Shaping a minibinder against a bacterial diphthamide synthase domain-containing protein

Target sequence: MVKSNNPQNRKEVIVSWSGGKDSCLAGYKAMGKGCQIGFLLNLISKENQRCCFHGIQKELINLQADLIGVPLFQKEVSINMELYEKEFKEAVLYLKTKGAKGMVFGDIYLTEHKNWVRRVCRDLKIKMIEPLWQIPPEKIIEEFISLGFKAVVVSAKADLFDKDFIGREVDQPLLEELKKRNICPCGENGEFHTFVIGGPIFKKGEIEITKSRVILKEGFWPHWFLDIQDYRSIPWNK

Starting binder, 76 residues: MEKYEEEAYRRFLKIAKILDIKDKKEIKELIFLETRSGFSPASLIIIAEQYKDRLKEKYGEEWKEIVKEELKKLNK

The binder has four helices. Helix 1 lies against target Tyr109, Leu110 and Pro137, and helix 2 against target Met81, Tyr84, Glu112, His113 and Trp116. Helices 3 and 4 reach a target loop carrying Phe220 and Trp221, and helix 3 also meets target Ile79.

All structures and effects here come from computed comparisons of modelled interfaces, not from measurement. Each trial makes substitutions in the parent sequence, the best binder so far.

1. If Glu5 to Asp and Arg11 to Ile are made in helix 1, binding is predicted to be far poorer. In the parent, Glu5 rests on target Tyr109 and Leu110, and Arg11 on target Leu160. Both replacements have less reach, but the variant cannot be placed reliably, so the cause is unclear.

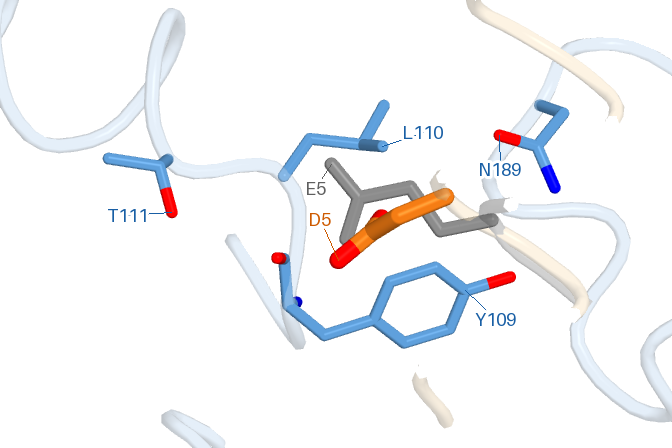
Glu5 to Asp near target Tyr109 and Leu110, with the old side chain gray, the new one orange and target residues blue. Dashes in these pictures mark polar contacts in a single prediction; the discussion ignores those that don't recur across predictions.

2. Should Arg11 to Lys, Phe32 to Asn, Phe39 to Pro and Ile45 to Leu be made, predicted recognition deteriorates sharply. No dependable binding arrangement emerges. Phe32 in helix 2 had covered target Met81, His113 and Trp116, and loop residue Phe39 target Val77, Ile79 and Tyr84. Polar Asn and backbone-restricting Pro may suit these largely nonpolar surfaces poorly.

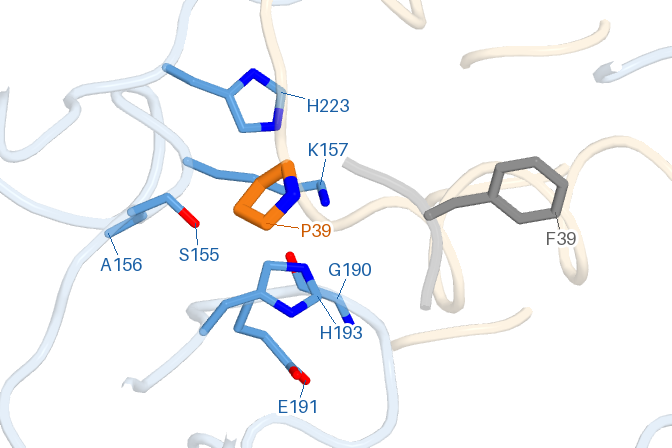
Phe39 to Pro, overlaid on the parent's pose, near target Lys157, His193 and His223.

3. The set Phe32 to Val, Ala42 to Asp and Lys76 to Gln is predicted to outperform the parent. Val32 keeps only the contact with target Trp116, while positions 42 and 76 contribute little direct contact. The binder shifts, bringing its Met1 onto target Tyr109, Gln134 and Ile135. A smaller, still nonpolar residue at 32 may permit this reseating. All three substitutions are carried forward.

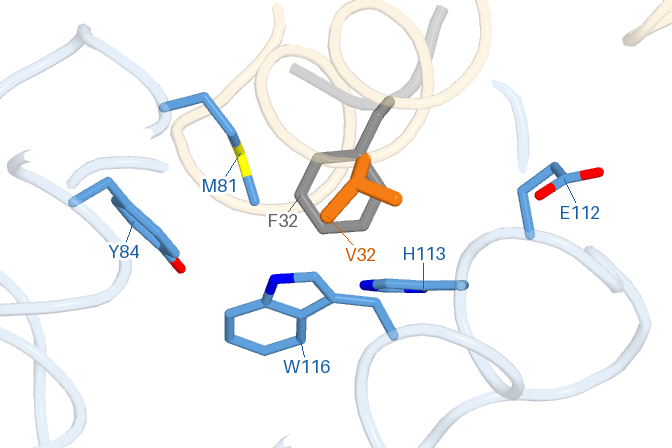
Phe32 to Val beside target Met81, His113 and Trp116.

4. With Met1 to Thr, Glu5 to Arg and Glu29 to Asp, predicted binding holds steady. Thr1 keeps target Tyr109 but loses the stretch from Gln134 to Pro137, and Arg5 gives up the hydrogen bonds of Glu5 to target Thr111. Asp29 still meets target Met81. New contacts, such as binder Tyr9 on target Glu112, may compensate. The parent stays.

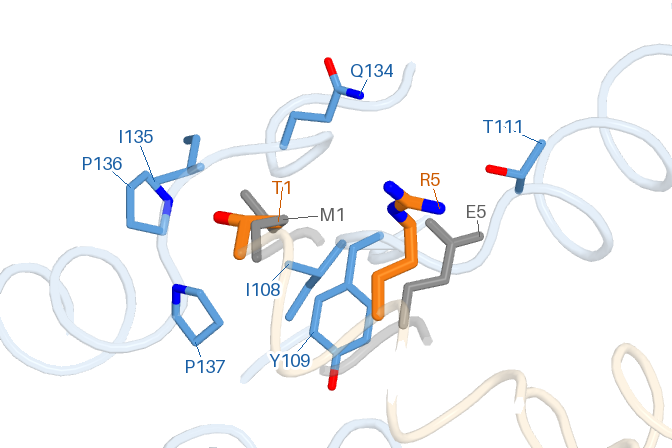
Met1 to Thr and Glu5 to Arg near target Tyr109, Thr111 and Pro137.

5. The variant with Arg11 to Tyr and Glu29 to Asp has a tighter predicted grip than before. Arg11 had placed its positive charge close to target Lys157. Tyr11 hydrogen-bonds to that lysine and still lies against target Trp221, while Asp29 stays on target Met81. Relief of repulsion is a plausible explanation, though the pair is tested together. Both substitutions are kept.

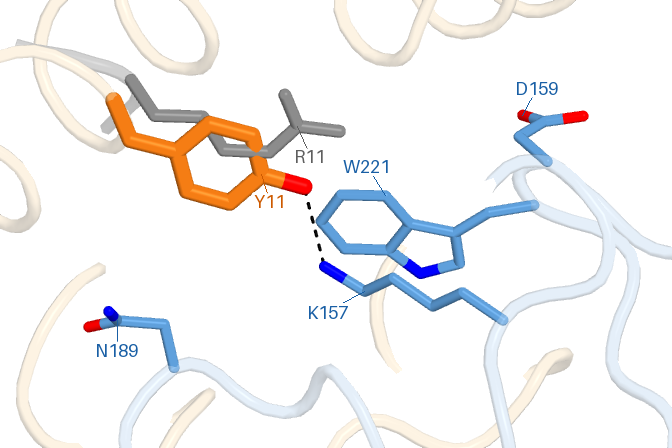
Arg11 to Tyr beside target Lys157 and Trp221.

6. If Glu5 to Gln, Ala8 to Thr, Leu33 to Arg and Lys72 to Gln are made, binding is expected to be much poorer. Leu33 in helix 2 had nestled against target Asn80, Met81 and Tyr84. Arg33 leaves them for target Ile79, and its charge may fit this greasy patch badly. Gln5 loses target Tyr109 and the backbone hydrogen bond to target Thr111. Thr8 gains a hydrogen bond to target Asn189, and position 72 stays peripheral.

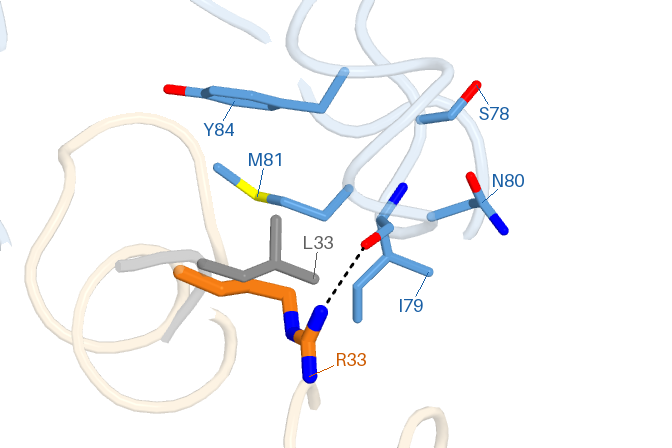
Leu33 to Arg near target Ile79, Met81 and Tyr84.

7. Should Leu33 to Trp, Gly38 to Asn and Ala48 to Lys be made, predicted recognition deteriorates severely. The model finds no convincing placement. In the parent, Leu33 sits on target Met81 and Tyr84, the backbone of loop residue Gly38 hydrogen-bonds to target His193, and Ala48 touches target Phe220. Each replacement is larger, so crowding is possible.

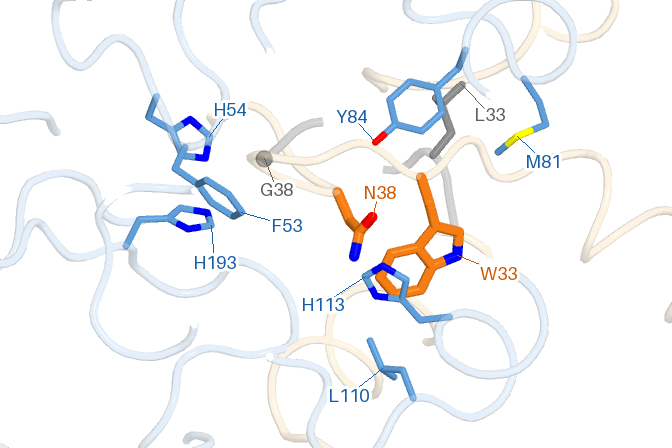
Leu33 to Trp and Gly38 to Asn, overlaid on the parent's pose, near target Met81, Tyr84 and His193.

8. The pair Phe12 to Thr and Lys28 to His is predicted to fall far short of the parent. His28 in helix 2 actually gains a hydrogen bond to target Glu112 and contact with target Trp116, and Phe12 had only grazed the target. Hydrogen bonds to target Glu138 and His193 vanish elsewhere, but local contacts do not explain the result. Perhaps Phe12 supports the binder's own fold.

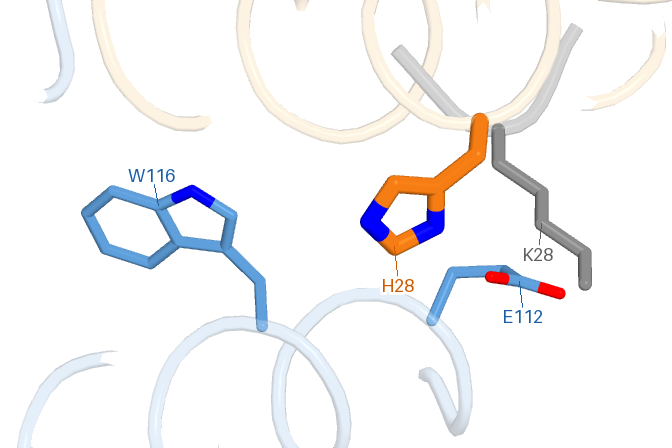
Lys28 to His beside target Glu112 and Trp116.

9. With Ile15 to Ser, Arg36 to Lys and Asn75 to Asp, predicted binding weakens greatly. The variant has no trustworthy pose. Ser offers less nonpolar surface than Ile15 gave target Trp221, and Lys cannot easily copy the hydrogen bonds of Arg36 to target Ser16, Tyr84 and His113. Asp75 could repel target Asp159, to which Asn75 had hydrogen-bonded. Any of these might contribute.

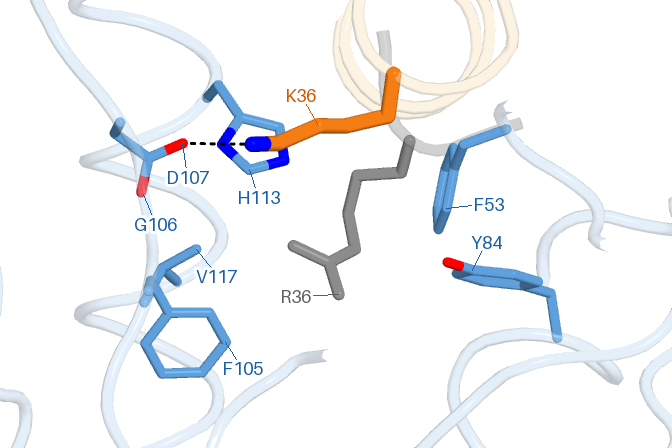
Arg36 to Lys near target Tyr84, Asp107 and His113.

10. The variant with Glu5 to Asp, Leu33 to Met and Glu34 to Asp has a looser predicted grip. Asp5 preserves the hydrogen bonds to target Thr111, Met33 still covers target Met81 and Tyr84, and Asp34 loses only a faint touch on target Trp221. The cost may be indirect, since binder Tyr4 loses target Glu138, Cys184 and Pro185.

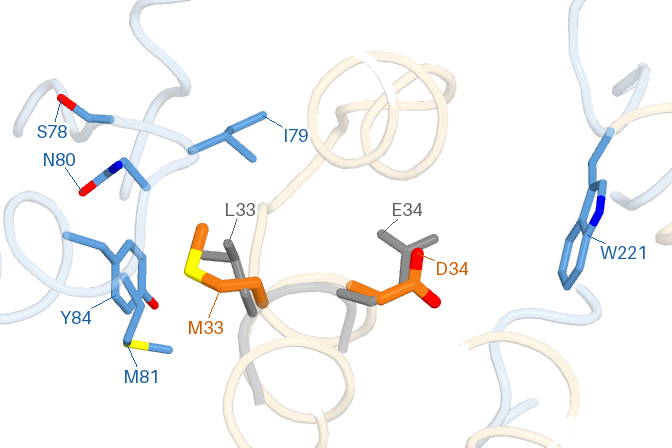
Leu33 to Met and Glu34 to Asp, with target Met81, Tyr84 and Trp221.

11. If Tyr4 to Met, Leu33 to Val, Glu34 to Asp and Phe39 to Trp are made, binding is predicted to be far poorer. Met4 in helix 1 lacks the ring and hydroxyl of Tyr, and loses target Pro137, Pro185 and the hydrogen bond to Glu138, a plausible cost. Val33 retains target Met81 and Tyr84, Asp34 makes no lasting contact, and Trp39 reaches target His54.

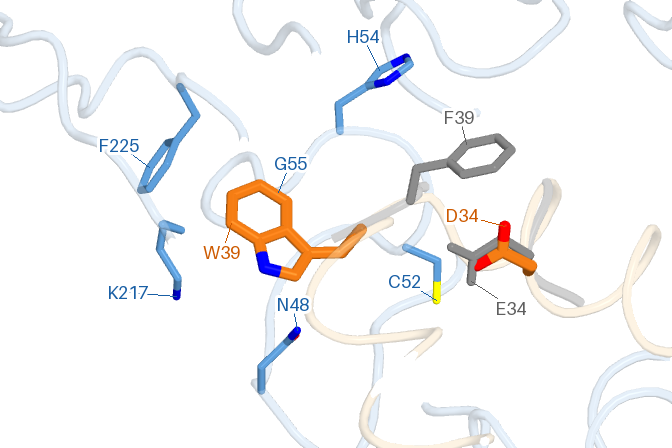
Phe39 to Trp and Glu34 to Asp, with the parent overlaid on the new pose, near target Cys52 and His54.

12. Should Glu5 to Leu, Lys28 to Gln, Leu44 to Arg and Leu71 to Tyr be made, predicted recognition deteriorates. Leu44 in helix 3 had lain against target Phe220 and Trp221. Arg44 loses Phe220 and brings a like charge near target Lys157, while Leu5 cannot hydrogen-bond to target Thr111. These losses may outweigh the added contact of Tyr71 with target Trp221. Gln28 stays on target Glu112.

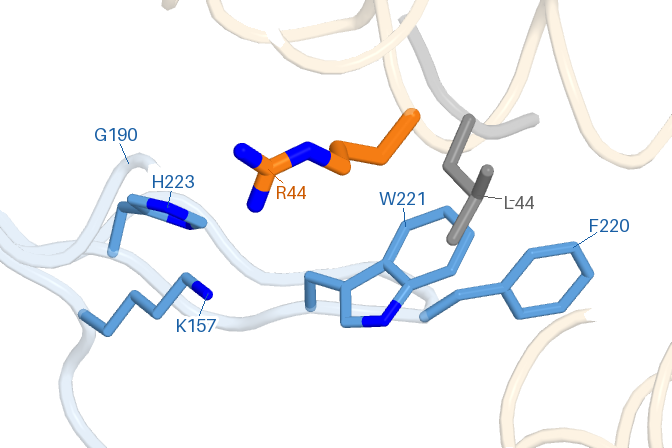
Leu44 to Arg near target Lys157, Phe220 and Trp221.

13. The set Glu7 to Arg, Ile31 to Met, Arg36 to Ile and Pro41 to Ser is predicted to outperform the parent. Arg7 gains a hydrogen bond to the backbone of target Asn182. Ser41, unlike proline, can donate hydrogen bonds, and it engages the backbone of target Phe220 and Trp221. Ile36 trades the arginine's polar network for nonpolar contact with target Phe53 and Tyr84, so that network appears replaceable. Met31 remains on target Glu112. All four are carried forward.

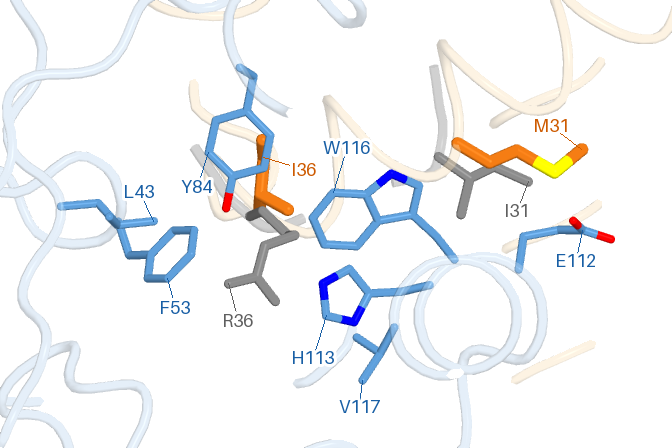
Arg36 to Ile and Ile31 to Met near target Phe53, Tyr84 and Glu112.

14. With Lys28 to Tyr, Val32 to Arg and Leu74 to Val, predicted binding weakens markedly. Val32 had fitted among target Met81, His113 and Trp116. Arg32 keeps Trp116 and reaches target Tyr84 but loses the other two, suggesting that a long, charged side chain fits poorly here. Tyr28 still meets target Glu112, and Val74 settles on target Trp221.

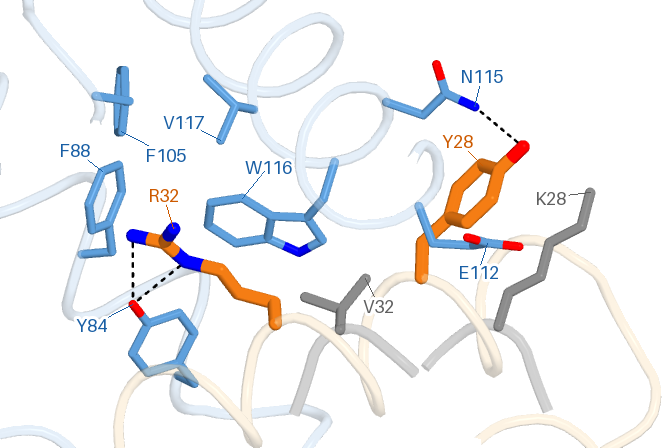
Val32 to Arg and Lys28 to Tyr near target Tyr84, Glu112 and Trp116.

15. The variant with Tyr11 to Phe, Lys28 to Val and Ser37 to Phe has a tighter predicted grip. Ser37 in helix 2 had hardly reached the target, whereas Phe37 lies across target Ser45, Val77 and Ile79. Val28 adds target Trp116, and Phe11 keeps target Trp221. Greater nonpolar burial probably helps, as may a new salt bridge from binder Lys24 to target Glu112. All three are kept.

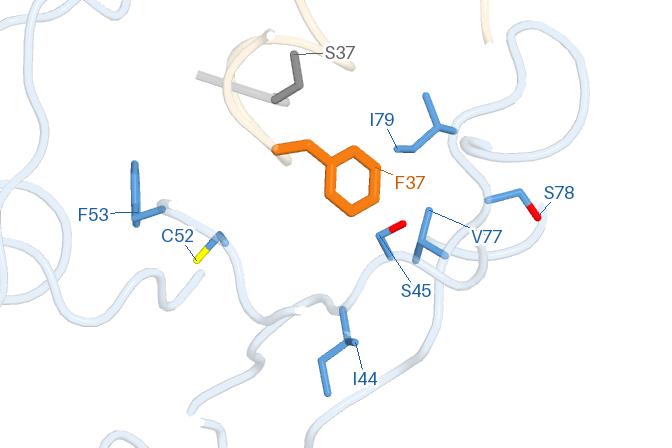
Ser37 to Phe beside target Ser45, Val77 and Ile79.

The design from trial 15 is the best overall, with a confidently modelled interface and far better predicted binding than the start.

Final binder: MEKYEERAYRFFLKIAKILDIKDKKEIVDLMVLETIFGFSSDSLIIIAEQYKDRLKEKYGEEWKEIVKEELKKLNQ

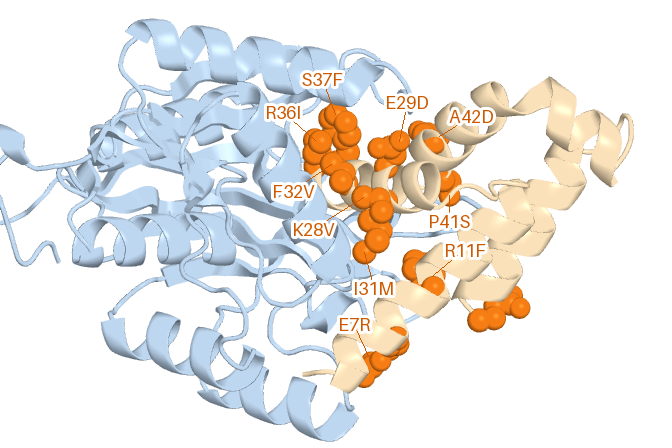
The final complex, with the target pale blue, the binder pale orange and side chains that differ from the start as orange spheres.

What does this target want? Because substitutions came in groups, preferences at single positions are inferences. The predictions favor a largely nonpolar helix 2: Val at binder positions 28 and 32 against target Trp116, Leu33 against target Met81 and Tyr84, Ile at 36, and an aromatic ring at 37 over target Val77 and Ile79. They favor surrounding target Phe220 and Trp221 with an uncharged aromatic at binder position 11 and leucines at 44 and 71, with Ser41 bonding to the target backbone. In helix 1, they favor Tyr4 against target Tyr109 and the nearby prolines, Glu5 hydrogen-bonding to target Thr111, and Arg7 reaching target Asn182.

They disfavor positive charge near target Lys157, long charged side chains at binder positions 32 and 33, and small polar replacements for binder Phe12 and Ile15.